Engineer: The target is a bacterial DNA base-flipping protein, with this sequence: MQIDPQTHTLFPRVYDIVRQVPAGKVTTYGDVAQLVGQGCDARIVGYAMAVCPEDVPWQRVINAQGKISLRGEHAEKQRLRLEAEGISFDSRGKIDLKRSRWAGPNGEFAPTQPSLFE

The starting binder is a nanobody, numbered sequentially along its chain: QVQLVESVGGLVQPGDSLRLSCAASGPTVNDYLMAWFRQVPGKEREFVSHIFPENIANYADSVEGRFTISRDSAKRTVYLQMNTLAPEDTAAYYCAATDVYGPYARQASFYDSWGQGTLVTVSS

Modelled complex:
């Protein structure tokens, strides 16, 4: 009925992960949620971003379609910050995730390499 | 978009309490971030409080400890309990809602659904 403190306890972990995303790379709400684990999902990551500390590079978190989910002037601010970091958007406002997606702290999201003995 | 209707505000004395409600309708409204903003004539709308579906709430510094936001999903209603009211709390209060994730949730421009506003006056 009242506040669910379990959800709030995930926020520090979300921030720790997002701080690791390098300039020139992006991650998704879903990728962050997967790294957090413990029942975290993309919505909880969004809640954490709504109240994130100033040092968290929130601009580097986008949706699974490679697009900014914010609207209006806030979307433009995020776009400009990402462009200043070297991220490109196509004519539909999409980022090429094959090029720009952060592989994760241990390569969890890196493309699979073909076996040399395939 | 959701439709939002605030309760009638009121005229109260300093130190009094008042509870505002916001009835929300529309598909998936219980999944929305809900907020209260207030506005004094001649100024921009000021963030008061917001609450997420998991009942995670945040407050402006000026109201923390005195105001409480809460949500009743069965009634599709969000409440703002305002205690220890002061003349500085006199404003039009607005309910707002959005289904978007992001760090701008304390800014009025982040919300795309709005109530018509209700006046709260704290006599001086």

Analyst: All structures and binding effects discussed here are computed predictions, not laboratory measurements.

Engineer: What is the binding consequence of E to V at position 54, in the binder's CDR2?

Analyst: Predicted binding is about the same, so the starting design remains the running best. Neither version has a reliable placement on the target, so there are no contacts to compare.

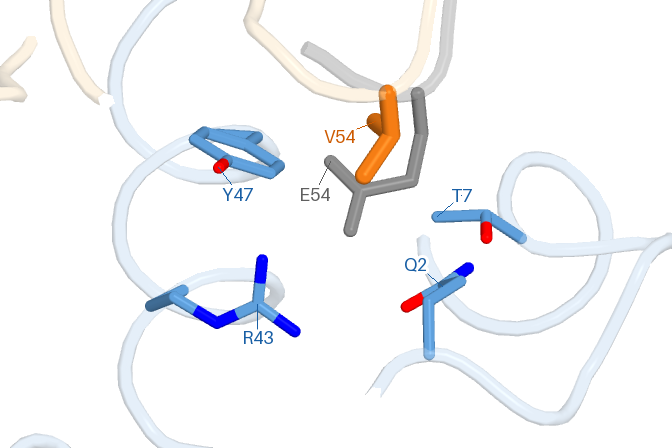
E to V at position 54, with the old side chain gray, the new one orange, and target T7, R43 and Y47 blue. Only one of the repeated predictions is pictured each time, with dashes for its possible hydrogen bonds; the discussion ignores those that don't recur across predictions.

Engineer: Does F to K at position 52, also in CDR2, make it bind less well?

Analyst: Yes, less well in the prediction. An aromatic ring gives way to a positive charge, but without a trustworthy pose the cause is unclear.

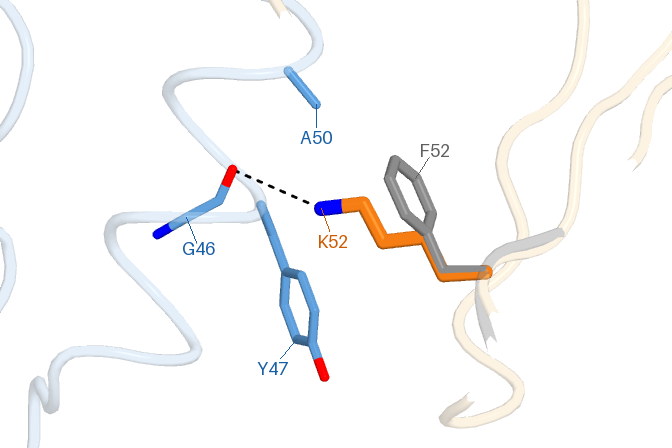
F to K at position 52 near target G46, Y47 and A50, with the old binder overlaid on the new pose.

Engineer: Do I to L at position 56 and G to I at position 102 together reduce affinity?

Analyst: Yes, predicted affinity falls. The pose remains uncertain, and the effects of the CDR2 and CDR3 mutations cannot be separated.

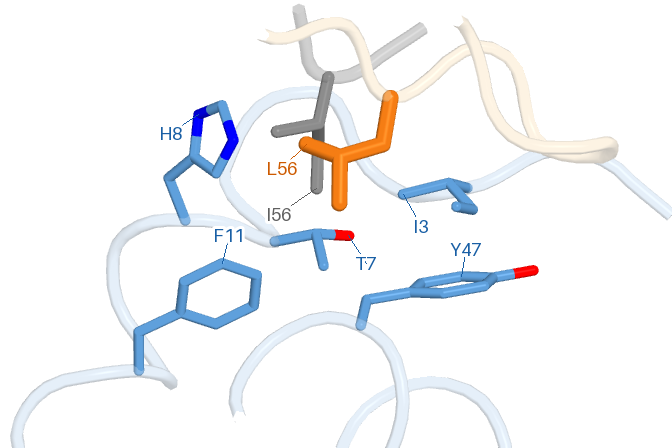
I to L at position 56, with target I3, H8 and F11.

Engineer: Does Y to F at position 104, in CDR3, weaken or strengthen the association?

Analyst: It strengthens the modelled association and becomes the running best. A credible pose emerges, with binder F104 against target W58, L70, H74 and K77. Phenylalanine lacks tyrosine's hydroxyl, which may be costly to bury among those side chains.

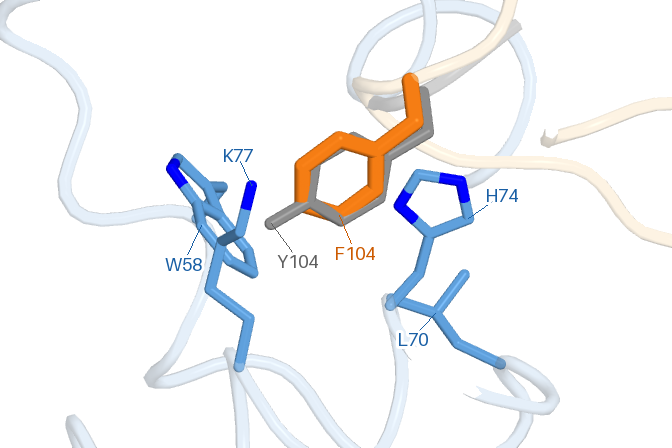
Y to F at position 104, with target W58, L70, H74 and K77.

Engineer: What does D to R at position 99, in CDR3, do to binding?

Analyst: It reduces predicted binding. Binder D99 forms a salt bridge with target R71, whereas the variant has no dependable pose. Putting a positive charge beside that arginine probably turns attraction into repulsion.

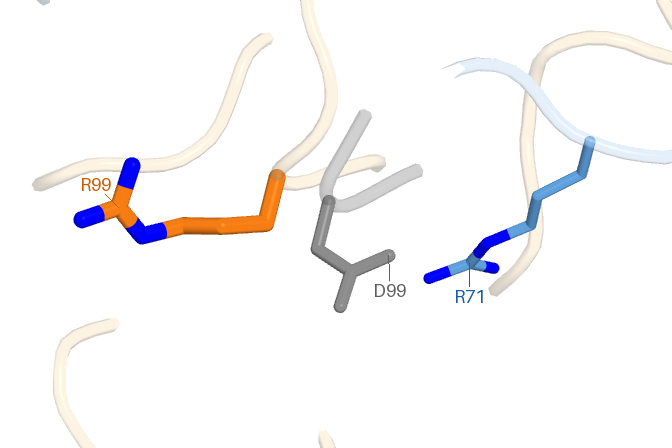
D to R at position 99, with target R71.

Engineer: Does the variant with S to M at position 109 bind less well than the running best?

Analyst: Yes, it is expected to. This CDR3 serine hydrogen bonds to target E73 and H74. Methionine is larger and has no hydroxyl, which may explain why the placement becomes uncertain.

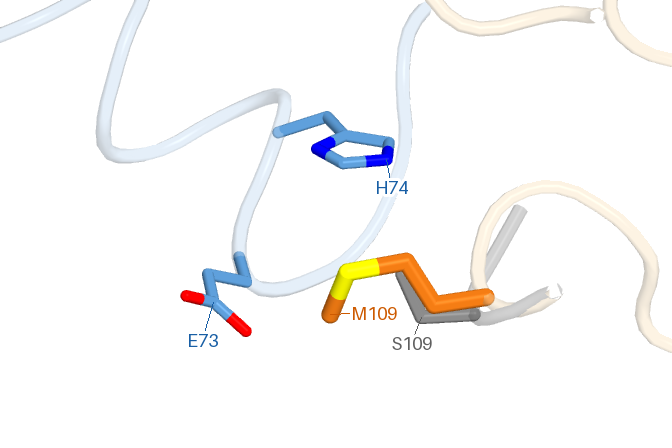
S to M at position 109, with target E73 and H74.

Engineer: Does G to W at position 102 reduce affinity?

Analyst: Yes, computed affinity drops. Binder G102 only grazes target M49, A50 and L70, and tryptophan leaves no clear pose. The loop may need glycine's small size or backbone freedom.

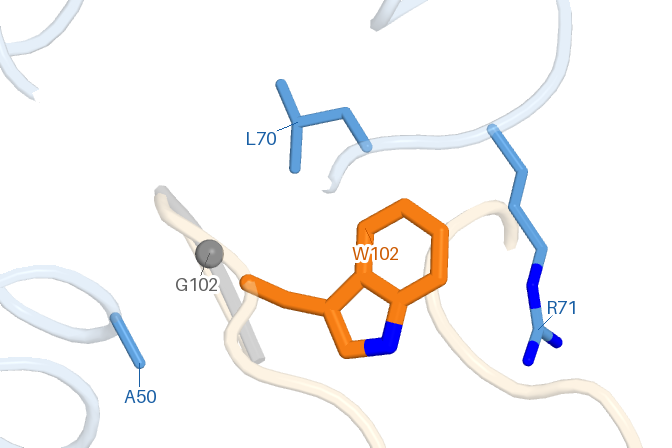
G to W at position 102, with target A50, L70 and R71.

Engineer: Do F to L at position 52 and Q to E at position 107 weaken or strengthen the association?

Analyst: They greatly strengthen it in the prediction, and both are carried forward. Binder L52 keeps phenylalanine's contact with target Y47 but not A50. In CDR3, Q107 merely brushes target H74, while E107 hydrogen bonds to it, despite the like charge of target E73 nearby. Elsewhere, binder Y101 gains packing on target A50, binder I56 leaves target I3 and Y47, and binder V100 leaves target L70. Neither mutation can take the credit alone.

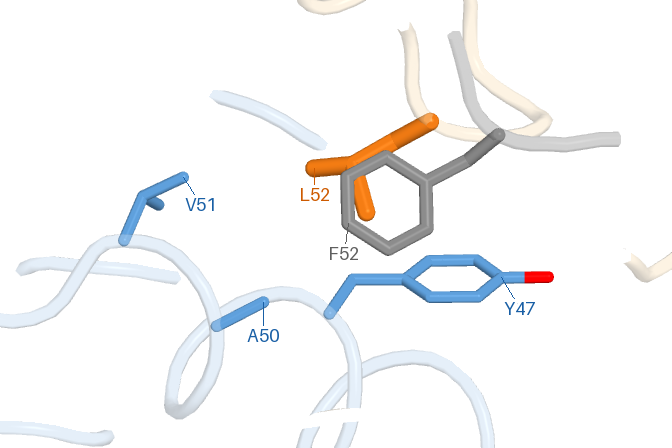
F to L at position 52, with target Y47, A50 and V51.

Engineer: Summarise the binding consequence of G to Y at position 102.

Analyst: Predicted binding is greatly reduced. Glycine's light contacts with target M49, A50 and L70 give way to an unresolved placement. As with tryptophan, a ring probably does not fit.

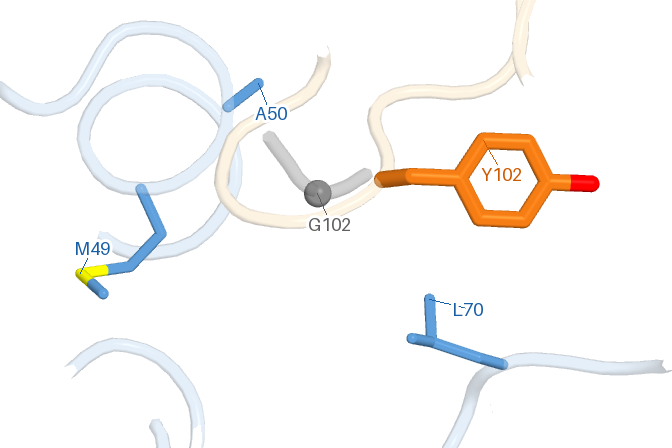
G to Y at position 102, with target M49, A50 and L70.

Engineer: Does E to V at position 54 make the present running best bind less well?

Analyst: No, it is predicted to bind better, and V54 is kept. Valine gives up a salt bridge with target R43 but still rests on target T7 and Y47, and binder V100 gains contact with target R71. A compact nonpolar group may suit that patch better. The same mutation is neutral in the starting design, so its benefit seems to depend on the rest of the interface.

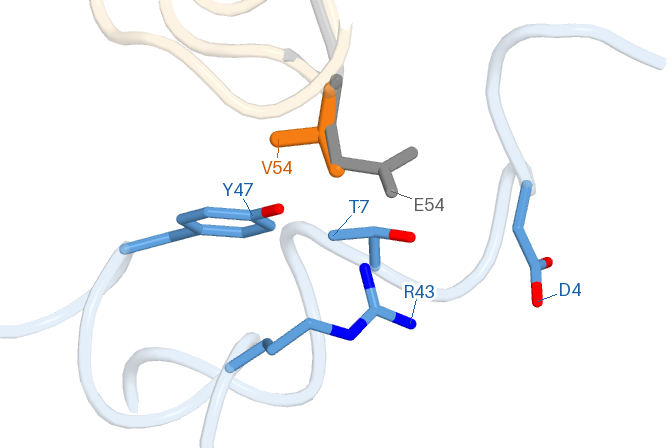
E to V at position 54, with target T7, R43 and Y47.

Engineer: Does D to N at position 99 reduce affinity?

Analyst: No, predicted affinity is about level, and D99 stays. The salt bridge with target R71 becomes a hydrogen bond, suggesting that a neutral polar partner suffices.

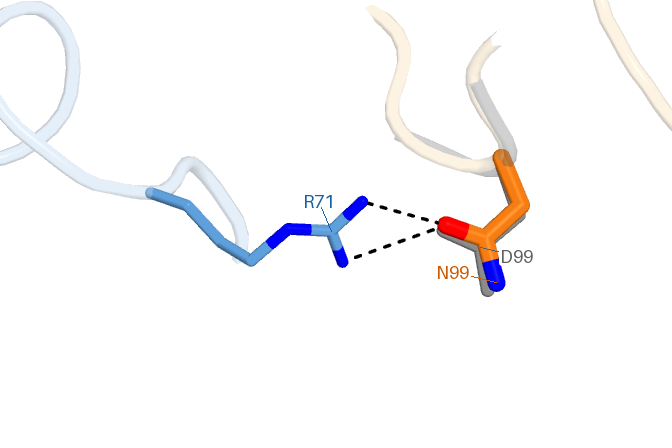
D to N at position 99, with target R71.

Engineer: Does N to Y at position 55, in CDR2, weaken or strengthen the association?

Analyst: It does neither appreciably in the prediction, so N55 stays. Tyrosine touches target I3 more lightly than asparagine does, while binder V100 regains target L70. These shifts may offset each other.

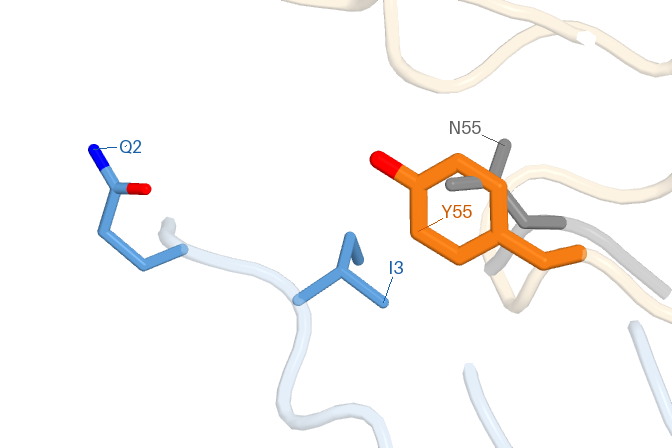
N to Y at position 55, with target Q2 and I3.

Engineer: What is the effect of D to V at position 31, in CDR1?

Analyst: Modelled binding falls sharply. Binder D31 only skims target R43 and Y47, valine makes no consistent contact, and binder Y101 loses its packing on target A50. Those changes hardly explain so large a drop.

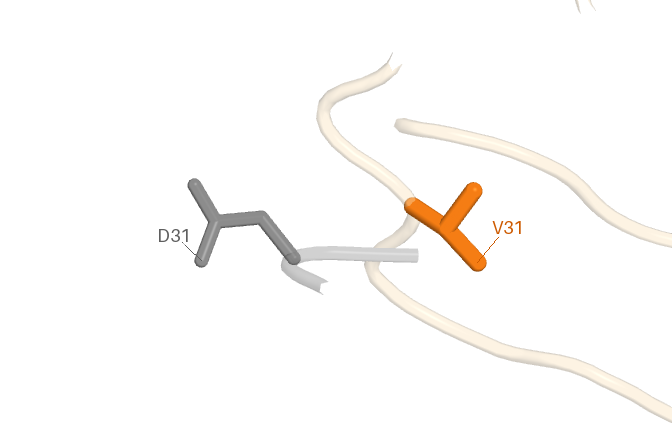
D to V at position 31, with the old binder overlaid on the new pose and no target residue close enough to draw.

Engineer: With E to A at position 107 and F to P at position 110, does the variant bind less well?

Analyst: Yes, far less well by prediction, with no convincing pose. In the running best, E107 hydrogen bonds to target H74 and forms a salt bridge with target K77, while binder F110 lies against target L70 and H74. Both side chains are replaced, and proline may distort CDR3, so the blame cannot be assigned.

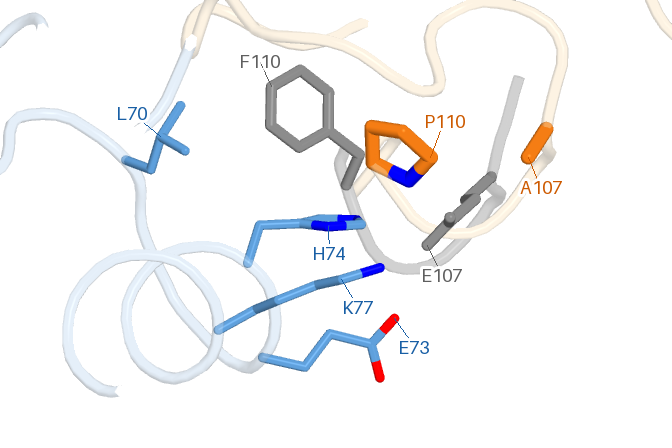
E to A at position 107 and F to P at position 110, with target L70, H74 and K77.

Engineer: Does D to E at position 31 reduce affinity?

Analyst: No, expected affinity is much the same, and D31 stays. Glutamate retains a glancing contact with target R43, though not Y47. Given the valine result, negative charge or polarity may matter here more than packing.

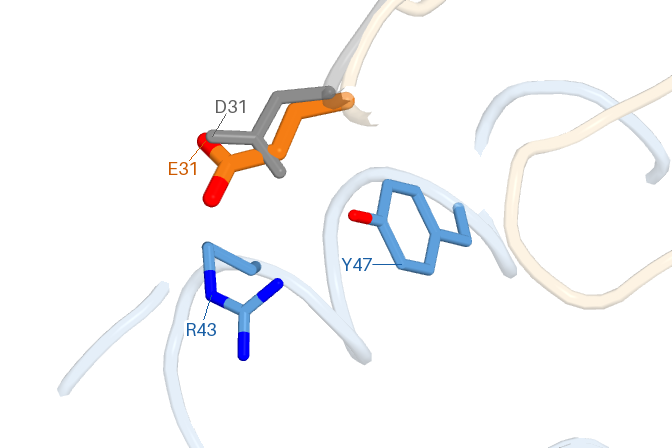
D to E at position 31, with target R43 and Y47.

Engineer: Do V to A at position 100 and F to Y at position 104 weaken or strengthen the association?

Analyst: They greatly weaken the computed association. Binder A100 scarcely reaches target R71, where valine packs, and binder L52 loses target Y47. Binder Y104 keeps phenylalanine's neighbours. The earlier gain from phenylalanine suggests that the hydroxyl hurts, but alanine may contribute too.

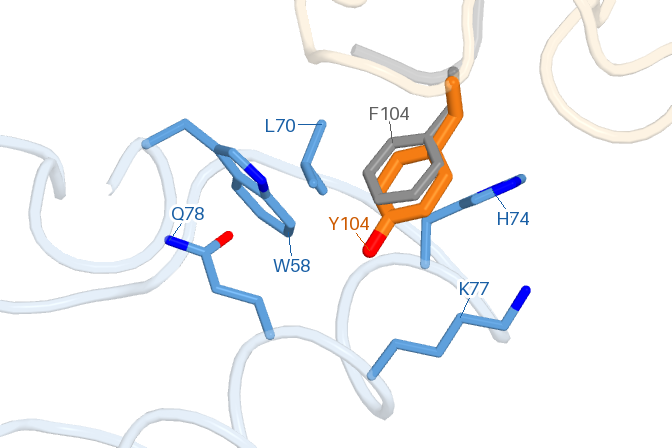
F to Y at position 104, with target W58, L70, H74 and K77.

Engineer: Summarise the binding consequence of E to R at position 107.

Analyst: Predicted binding is much weaker. Arginine leans on target H74 without glutamate's hydrogen bond, and the salt bridge with target K77 becomes a meeting of positive charges. That probably outweighs a hydrogen bond gained between binder S109 and target H74.

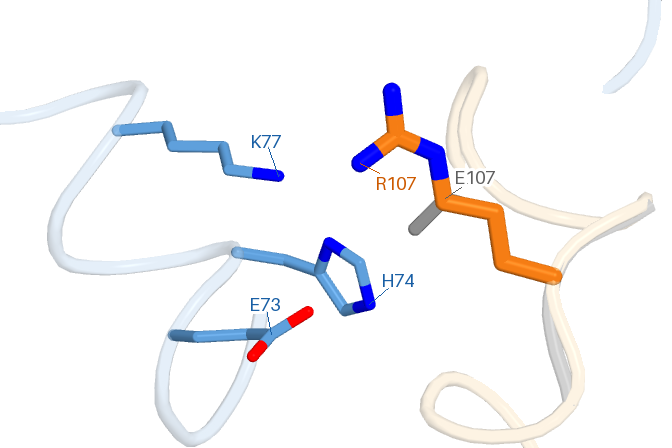
E to R at position 107, with target E73, H74 and K77.

Engineer: With G to A at position 102 and P to L at position 103, does the variant bind less well?

Analyst: Yes, it is predicted to bind far less well. Alanine packs against target L70, which glycine only grazes. Leucine keeps proline's contact with target W58, adding target C52 and a backbone hydrogen bond to target M49, while binder L52 gains target F11. These added contacts do not explain the loss. Perhaps replacing glycine and proline strains the loop.

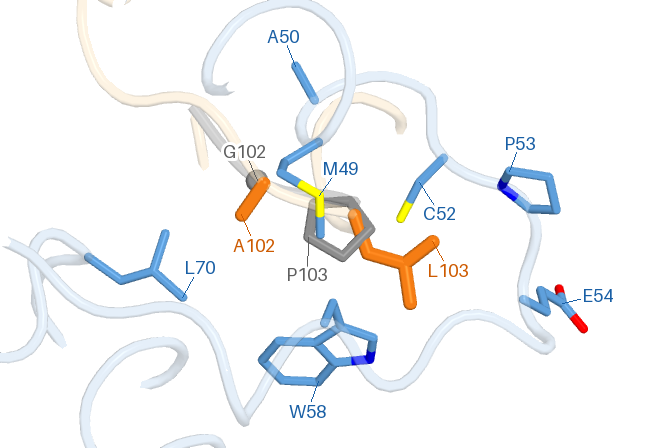
G to A at position 102 and P to L at position 103, with target M49, C52, W58 and L70.

Engineer: Which design is best overall?

Analyst: It combines F to L at position 52, E to V at position 54, Y to F at position 104 and Q to E at position 107. It has a confidently modelled interface and is predicted to bind far better than the start.

Its sequence is: QVQLVESVGGLVQPGDSLRLSCAASGPTVNDYLMAWFRQVPGKEREFVSHILPVNIANYADSVEGRFTISRDSAKRTVYLQMNTLAPEDTAAYYCAATDVYGPFAREASFYDSWGQGTLVTVSS

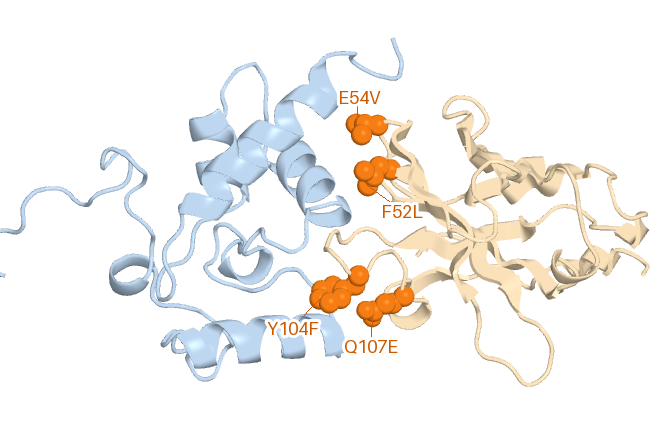
The final complex, with the target pale blue, the binder pale orange and side chains that differ from the start as orange spheres.

Engineer: What does this target want from a binder?

Analyst: The predictions favor an interface carried by CDR3 and CDR2. In CDR3, they favor a ring without a hydroxyl at 104, against target W58, L70, H74 and K77, with binder F110 sharing that surface. Glutamate at 107 suits target H74 and K77. Aspartate or asparagine at 99 suits target R71, which also pairs with binder D112 and packs against binder V100.

In CDR2, they favor modest nonpolar side chains, with binder L52, P53 and V54 joining CDR3's Y101 around target Y47, and binder I56 against target H8 and F11. In CDR1, position 31 fares better acidic than as valine.

They disfavor positive charge at binder positions 52, 99 and 107, methionine in place of S109, large rings at 102, and replacing G102 and P103 together, even when that adds contacts.